# Editing a nanobody against a Streptomyces DUF6299 protein

The target was a DUF6299 family protein from Streptomyces, and the binder was a nanobody (VHH).

Target sequence: MSAAPTGTVSTDGTVTVFGAYRCSPSSGPGPVFVASSVRVGEVRHGIGGTPATCDGVEHTWVNQDKLVLGAPVAPGPAEVEATLVHLDTGSGLPMPSIIATNRHEIELRPAKG

Starting nanobody: EVQLVESGGGLVQPGRSLTLSCAASGFTSSNNNGGWYRQAPGKQRELVAAILEDVTYEIDSVRGRFTISRDNAKNSIYLQMNSLRPEDTALYYCARFIIDVRRGTIYFYWGQGTQVTVSS

A model of the two together, with the target as the first chain:
């Protein structure tokens, strides 16, 4: 899976990150999600979640969230982490597990209305 | 130190509603990924509902009756339980999930549990 080298932040604190993923059909039941976060300075912020389609085909993901806690996130350098997570509901105590990850530096740019 | 405090349990008649709350301390204020699990006497703990960012999941036996939600400003997740049945009687546990990409793992934190008893 991948994340784009840029994302956006609007004046109201809405952060948007995006990328691509591919995953094979799972043998276990339960949902798969694209989770993402951005680290600005020393603070990591969760950025929404998107359901994933695991059919062996490459798909895009776009995660967006309004960050309302802590200091406002400003445009500038950040670190994105994107993760495919499976909540396997077919085994004993269902717990989320990581399928794939991507982590790298990005530039958050101002969003236009 | 991460601490989870469940509240909202109690004794209610069938058909009534309860709202469970799980407040966290010791976390950063970034997100509230987690779930609700339950354990009836003599049974294994089972998932009831999970929330990962904006995506929710509820097991089939509670779908349409229970709804998981979050409030990031209060660092909390909730379980709204409607149309309660005697079969829902259990100790309900909050769990919180922290994804650590650098280590490739997910950390789990458990609350102490809040009792829900549904009885005429």
């Amino acid at each position: 899976m991948s994340a784009a080298p840029t994302g956006t932040v609007s004046t109201d604190g809405t952060v948007t990150v995006f990328g691509a993923y591919r995953c094979s059909p799972s043998s276990g039941p339960g949902p798969v999600f694209v989770a993402s976060s951005v680290r600005v300075g020393e603070v990591r912020h969760g950025i929404g979640g998107t359901p994933a389609t695991c059919d062996g085909v490459e798909h895009t993901w776009v995660n967006q969230d309004k960050l309302v806690l802590g200091a406002p996130v400003a445009p500038g350098p950040a670190e994105v982490e994107a993760t495919l997570v499976h909540l396997d509901t077919g085994s004993g105590l269902p717990m989320p597990s990581i399928i794939a990850t991507n982590r790298h530096e990005i530039e958050l740019r101002p969003a236009k209305g | 130190e991460v601490q989870l405090v469940e509240s909202g349990g109690g004794l209610v008649q069938p058909g009534r509603s309860l709202t469970l709350s799980c407040a966290a301390s010791g976390f950063t204020s970034s997100n509230n990924n987690g779930g609700w699990y339950r354990q009836a006497p003599g049974k294994q703990r089972e998932l009831v509902a999970a929330i990962l960012e904006d995506v929710t999941y509820e097991i089939d036996s509670v779908r349409g009756r229970f709804t998981i939600s979050r409030d990031n400003a209060k660092n909390s997740i909730y379980l709204q339980m409607n149309s309660l049945r005697p079969e829902d009687t259990a100790l309900y546990y909050c769990a919180r999930f922290i994804i650590d990409v650098r280590r490739g793992t997910i950390y789990f934190y458990w609350g102490q549990g809040t009792q829900v008893t549904v009885s005429s």

The site combined strands and loops. The target's strands carried F33, A35 and T83 along with charged residues such as D65, E81 and R103. One loop supplied G48 and G49, and another the hydrophobic run L93, P94, M95 and P96. The starting nanobody set CDR2 against F33 and the glycines, and covered the hydrophobic run with CDR3 and its framework.

Numbering is sequential along each chain and follows no antibody scheme. All structures and outcomes were computed from models of the interface, and none was measured.

## Round 1: F97S

With F97S in CDR3, the nanobody was predicted to bind far worse than the starting design. The phenylalanine had rested on target P96, and the serine variant could not be placed reliably. Aromatic rings pair well with proline, so a small polar side chain probably removed an anchor.

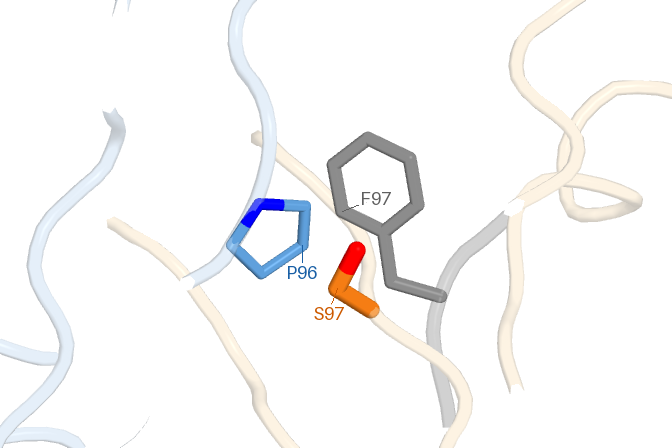
F97S beside target P96, with the old side chain in gray, the new in orange and the target in blue. In every panel, a dashed line is a polar contact in that particular model; a bond that most other predictions lack is treated as absent in the text.

## Round 2: S30D

The CDR1 edit S30D left predicted binding about the same and was not kept. Serine had hydrogen-bonded to the backbone of target R44, whereas aspartate lay against target H45, apparently an even trade.

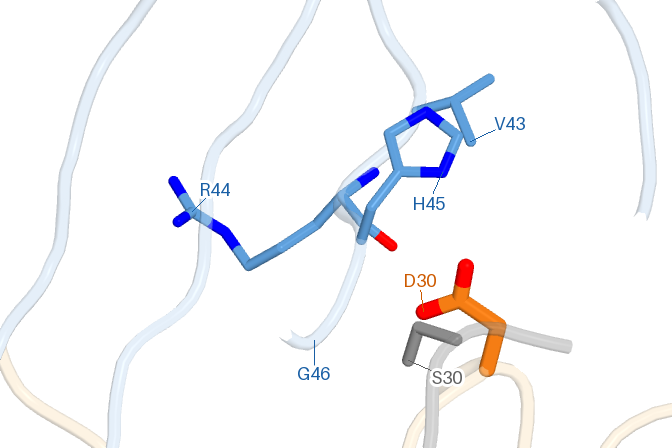
S30D beside target V43, R44, H45 and G46.

## Round 3: S30D/I99Y

Combining S30D with I99Y in CDR3 gave a variant predicted to bind worse. Binder I99 had sat against target T83, and no dependable binding geometry emerged after the edits. Since S30D alone had been neutral, the bulky tyrosine was the likelier cause.

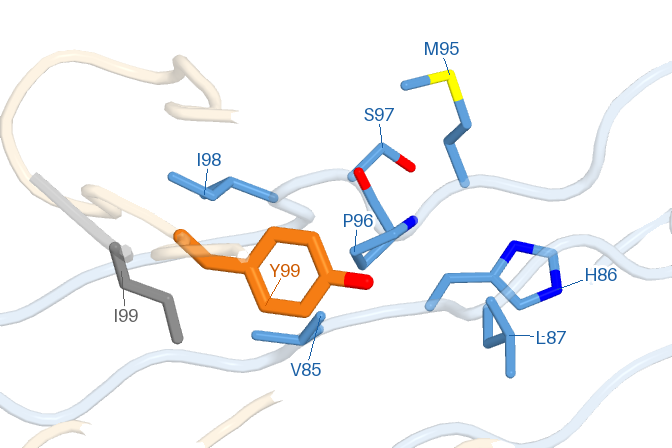
I99Y, with the variant laid onto the earlier design's pose, near target V85, L87, P96 and I98.

## Round 4: L52I/V101A

L52I in CDR2 with V101A in CDR3 was predicted to bind better and became the current lead. Isoleucine kept leucine's contact with target F33. Alanine stayed against target E81 but gave up target T101 and R103, while binder D54 gained a hydrogen bond to the backbone of target G49. A smaller nonpolar group may have suited the charged patch around E81, although neither edit was tested alone.

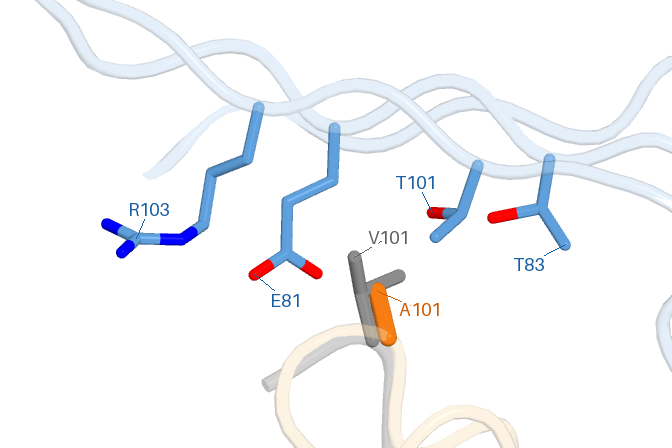
V101A among target E81, T83, T101 and R103.

## Round 5: E53H/V55L

The CDR2 pair E53H/V55L was predicted to bind worse than the current lead. Histidine met target A35, G46 and G48 as glutamate had, and leucine kept target F33, G49 and P51 but lost T50. Binder D54 came near the like-charged target D65, and contacts with target L87, L93 and M95 thinned. Bulkier side chains may have shifted the whole nanobody.

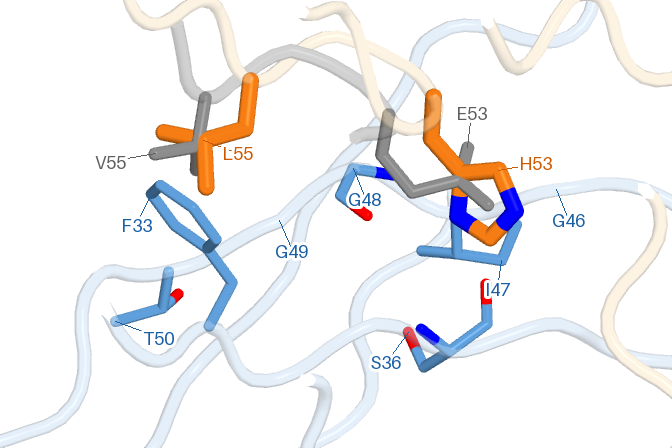
E53H/V55L near target F33, G46, G48, G49 and T50.

## Round 6: S30G/T105L

Predicted binding was worse with S30G in CDR1 and T105L in CDR3. Glycine lost serine's faint contact with target R44 and G46, and leucine, like threonine, only grazed target I98. Farther away, binder Y57 left target L87 and binder W110 left target M95. The small local changes did not readily explain the decline.

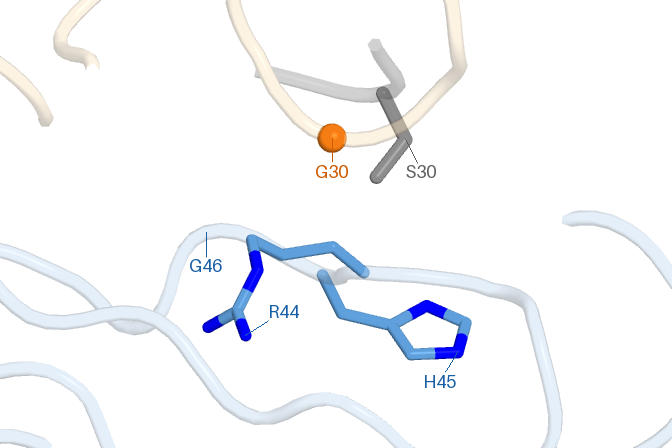
S30G beside target R44, H45 and G46.

## Round 7: V55A/F97W

V55A/F97W, spanning CDR2 and CDR3, was predicted to bind better, and both edits joined the current lead. Alanine retained target F33 while releasing G49, T50 and P51, and tryptophan took over the contact with target P96. Binder S30 gained a backbone hydrogen bond with target R44, and binder I52 reached target A35, although binder D54 lost its bond to target G49 and binder Y57 parted from target L87. A broader ring on the proline, less bulk in CDR2, or both could have improved the fit.

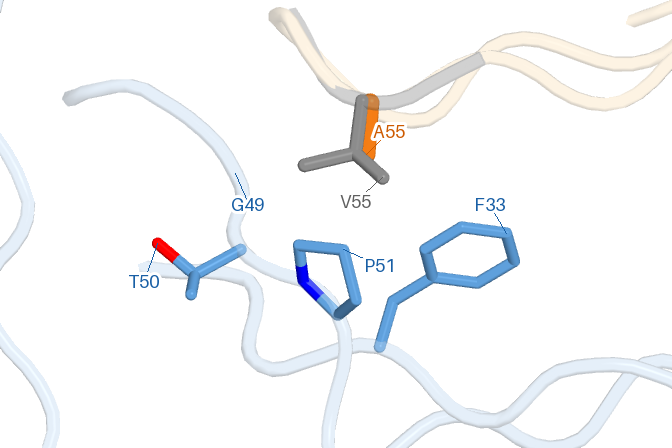
V55A beside target F33, G49, T50 and P51.

## Round 8: Y57L/F108M

Replacing two aromatics, through Y57L in CDR2 and F108M in CDR3, made predicted binding far worse. Leucine kept target P31 and exchanged T89 for L87, while methionine still met target M95 and P96. Binder Y37 and W110 both lost target M95, however, and binder I52 lost target A35. One or both flat rings may have helped to seat the surrounding interface.

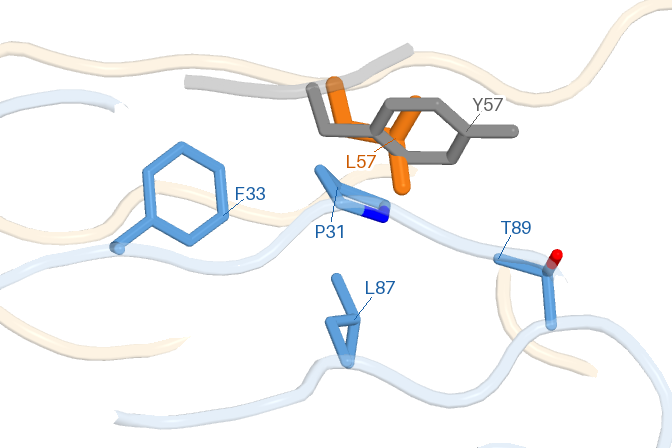
Y57L among target P31, F33, L87 and T89.

## Round 9: I99Q/T105M

The CDR3 variant I99Q/T105M was predicted to bind far worse. Glutamine kept target T83, reached I98 and hydrogen-bonded to E81 and T83, while methionine lost threonine's light touch on I98. Framework contacts with target L87 and M95 disappeared. A buried amide must shed its water, and the new bonds may not have repaid that cost and the lost packing.

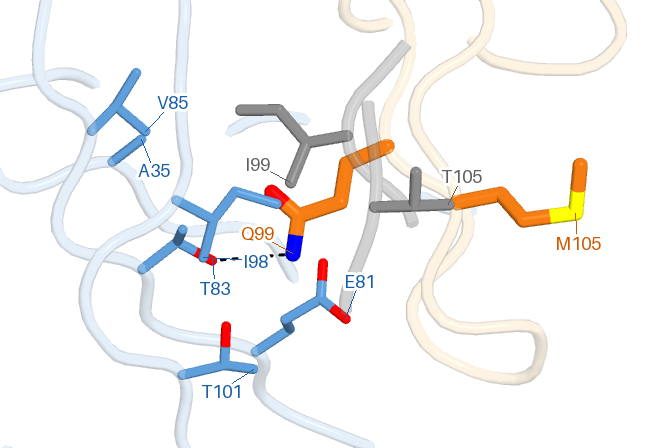
I99Q/T105M near target E81, T83, V85 and I98.

## Round 10: I52L/A101H

Reverting one position with I52L and enlarging another with A101H gave far worse predicted binding. Leucine held target F33 and traded A35 for V85. Histidine kept target E81 and added a hydrogen bond to T83, but the nanobody lost its S30 backbone bond with target R44, as well as packing against target G46 and R103. The larger ring may have displaced its neighbours, though its share of the effect was not isolated.

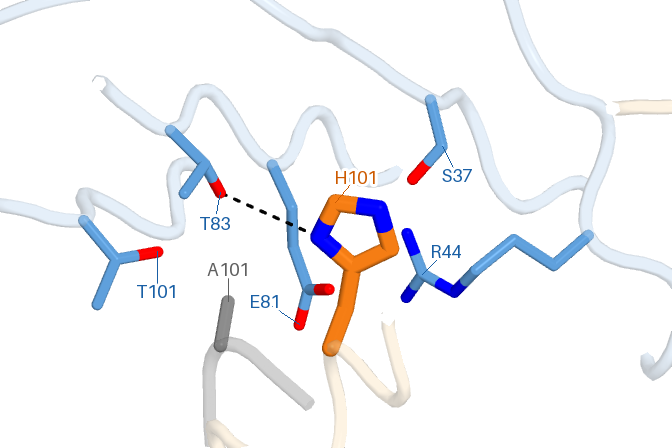
A101H near target R44, E81, T83 and T101.

## Round 11: A50G/Y57F

A50G/Y57F, which removed just a methyl and a hydroxyl from CDR2, was predicted to bind far worse. Glycine lost a marginal contact with target L87, and phenylalanine kept target P31 and T89. New packing on target P51 and L87 appeared elsewhere, but binder S30 lost its bond with target R44 and binder Y37 left target M95. The hydroxyl may have mattered, or glycine may have loosened CDR2; the contacts did not settle which.

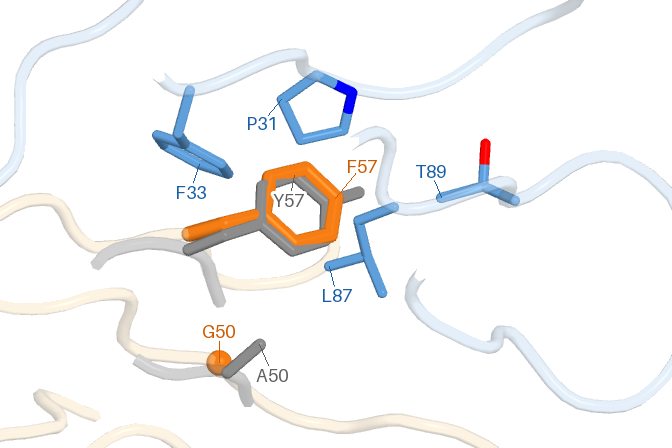
A50G/Y57F near target P31, F33, L87 and T89.

## Round 12: I99Y

As a single edit to the current lead, I99Y was predicted to bind far worse. Isoleucine had lain against target T83, and with tyrosine the complex could not be modelled with confidence. This supported the suspicion from round 3 that the position had little room for a large ring.

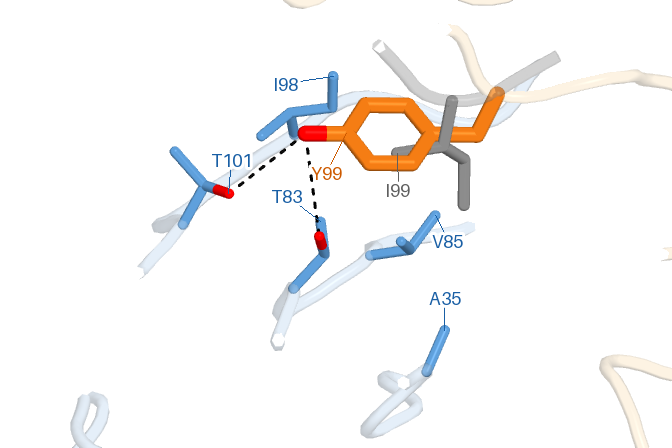
I99Y among target A35, T83, V85, I98 and T101.

## Round 13: T105L/I106V

The adjacent CDR3 edits T105L/I106V worsened predicted binding. Binder position 105 still only brushed target I98, while valine kept target P96 and I98 but no longer reached S97. Binder I99 gained target I98, yet binder R102 approached the like-charged target R39, and contacts with target A35, R44 and M95 were lost. Shortening I106 was a plausible cause, although T105L had also been part of a losing pair in round 6.

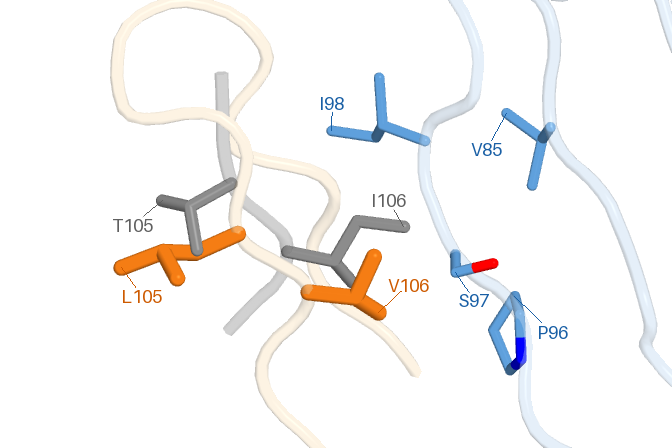
T105L/I106V near target V85, P96, S97 and I98.

## Round 14: R102I/F108Y

R102I/F108Y in CDR3 was predicted to bind about as well as the current lead, which stayed in place. Isoleucine kept contact with target R103 without arginine's like charge. Tyrosine preserved the packing on target M95 and P96 and added a hydrogen bond to the P96 backbone. Both changes looked chemically favorable, so the contacts left the lack of gain unexplained.

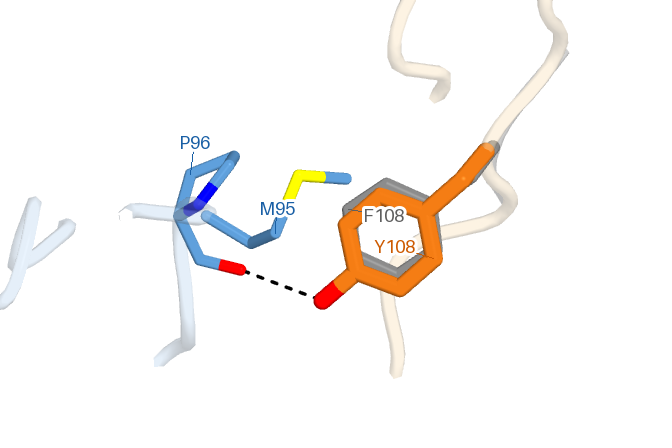
F108Y beside target M95 and P96.

## Round 15: Y57L/W97Y

Predicted binding became far worse with Y57L/W97Y. Binder Y57 had contacted target P31 and T89, and binder W97 had covered target P96, but the variant found no reliable placement. Y57L had accompanied a large loss before, though the smaller ring at 97 could also have contributed.

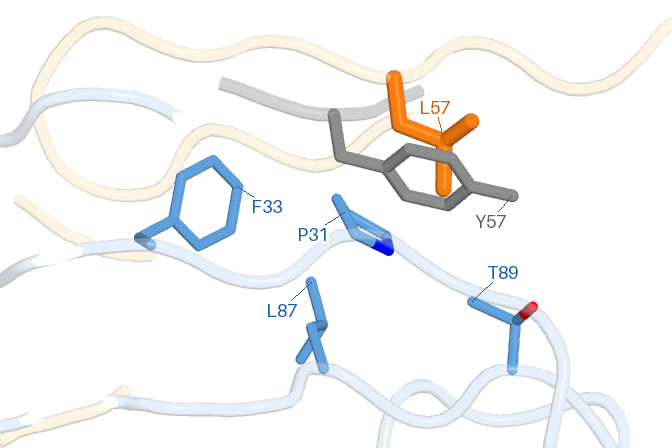
Y57L near target P31, F33, L87 and T89.

## Round 16: E53G

With E53G alone in CDR2, the nanobody was predicted to bind better, and the edit was carried forward. Glutamate had pressed on target G46 and G48, close to the negative charge of target D65. Glycine only skimmed target G48 and G49, while binder I52 gained target V85 and binder A55 gained target P51. Removing the side chain probably eased repulsion and let CDR2 settle closer. Histidine in round 5 had also removed the charge, but had left bulk in place.

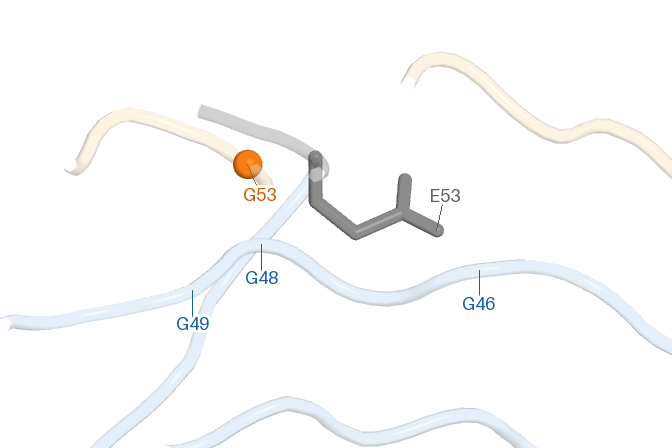
E53G beside target G46, G48 and G49.

## Round 17: D54E/Y57S

The CDR2 edits D54E/Y57S produced a variant predicted to bind far worse than the current lead. Binder position 54 stayed at the fringe, near target G49. Serine kept target P31 but lost T89, and binder Y37 slipped off target M95. Losing the tyrosine seemed the likelier cause, in line with the other pairs that replaced it.

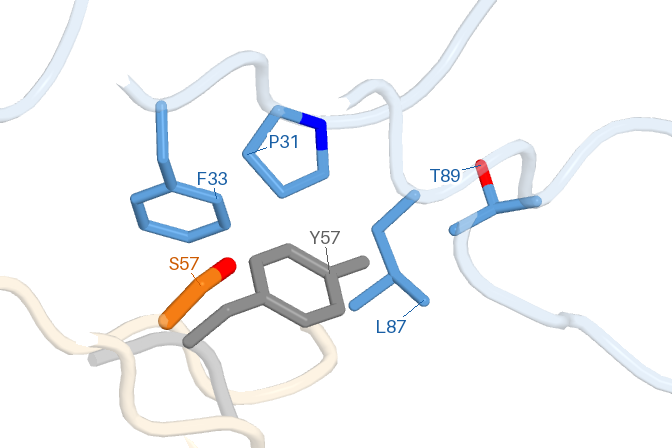
Y57S among target P31, F33, L87 and T89.

## Round 18: I52V/A55G

Trimming CDR2 with I52V/A55G left predicted binding essentially unchanged, and the current lead was retained. Valine held target F33 and A35 but lost V85. Glycine gave up alanine's packing on target F33, T50 and P51 and formed a backbone hydrogen bond with target G49, which may have offset those losses.

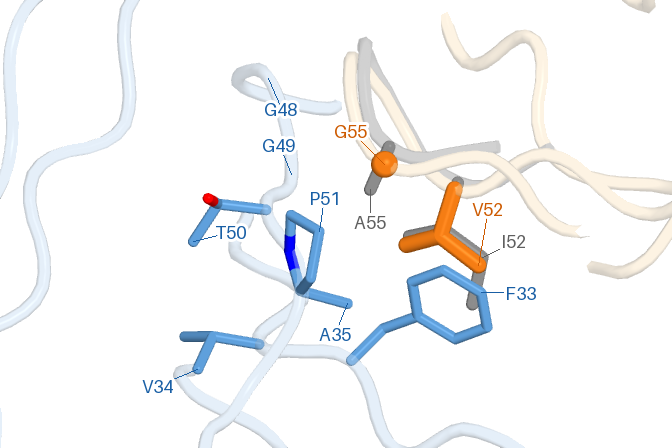
I52V/A55G near target F33, A35, G49, T50 and P51.

## Round 19: A55V/A101V

Restoring two starting valines with A55V/A101V made predicted binding worse. Both kept the alanines' partners, with binder V55 adding target G49 and binder V101 adding target R103. Binder N32 gained a hydrogen bond to the backbone of target G48, but binder I52 lost target V85. Despite the added contacts, extra bulk at one or both positions may have held the nanobody away from the strands.

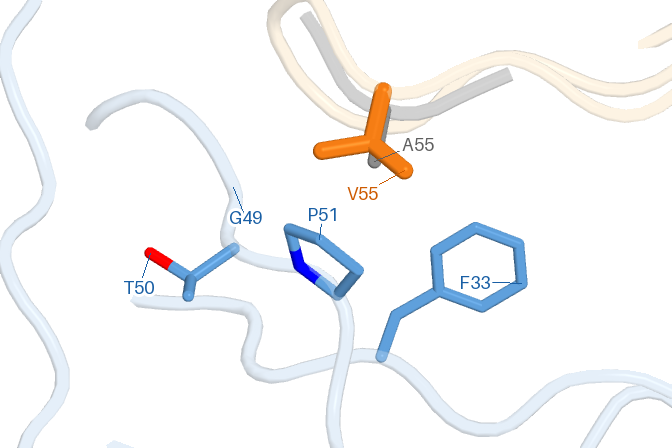
A55V beside target F33, G49, T50 and P51.

## The resulting design: L52I/E53G/V55A/F97W/V101A

The best design was the lead from round 16, which also carried the edits of rounds 4 and 7. It was predicted to bind far better than the starting nanobody, with a confidently modelled interface.

Final nanobody: EVQLVESGGGLVQPGRSLTLSCAASGFTSSNNNGGWYRQAPGKQRELVAAIIGDATYEIDSVRGRFTISRDNAKNSIYLQMNSLRPEDTALYYCARWIIDARRGTIYFYWGQGTQVTVSS

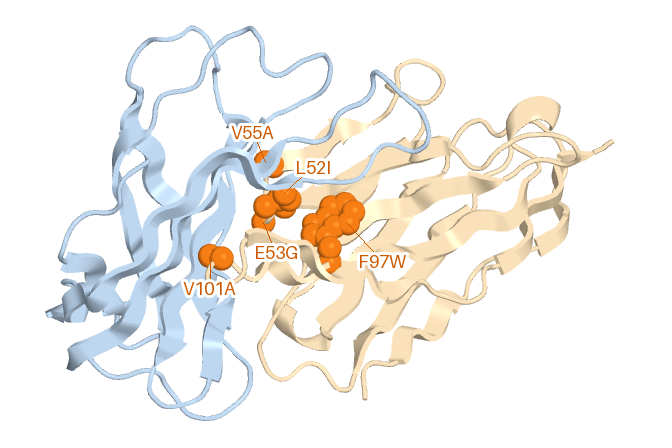
The whole final complex, with the target in pale blue, the binder in pale orange and the side chains that differ from the start as orange spheres.

## What this target wants from a binder

The predictions favored aromatic and hydrophobic cover for the target loop from L93 to P96. Binder W97, I106 and F108 gathered around that last proline, supported by framework Y37, R45, L47 and W110. Position 97 appeared to need a large ring, and 108 accepted tyrosine in a paired edit. Tyrosine was favored at binder position 57, against target P31 and T89, although every replacement came with a second edit. Isoleucine was favored at binder position 99, against target T83.

Near target F33 and the glycine-rich stretch, the models preferred a compact CDR2, with a branched hydrophobic residue at 52, glycine at 53, and alanine or glycine at 55. The best designs also had alanine at binder position 101, beside target E81. Of the retained edits, only E53G was shown to help by itself. Polar contacts completed the modelled interface: binder S29 and S30 bonded to the target backbone around R44 and G46, and binder R70 and N72 engaged target D65.

The predictions argued against serine at binder position 97, tyrosine at 99 and an acidic side chain at 53, and, less directly, against replacing Y57 or adding bulk at 55 and 101. Extra hydrogen bonds did not improve predicted binding when packing was lost elsewhere.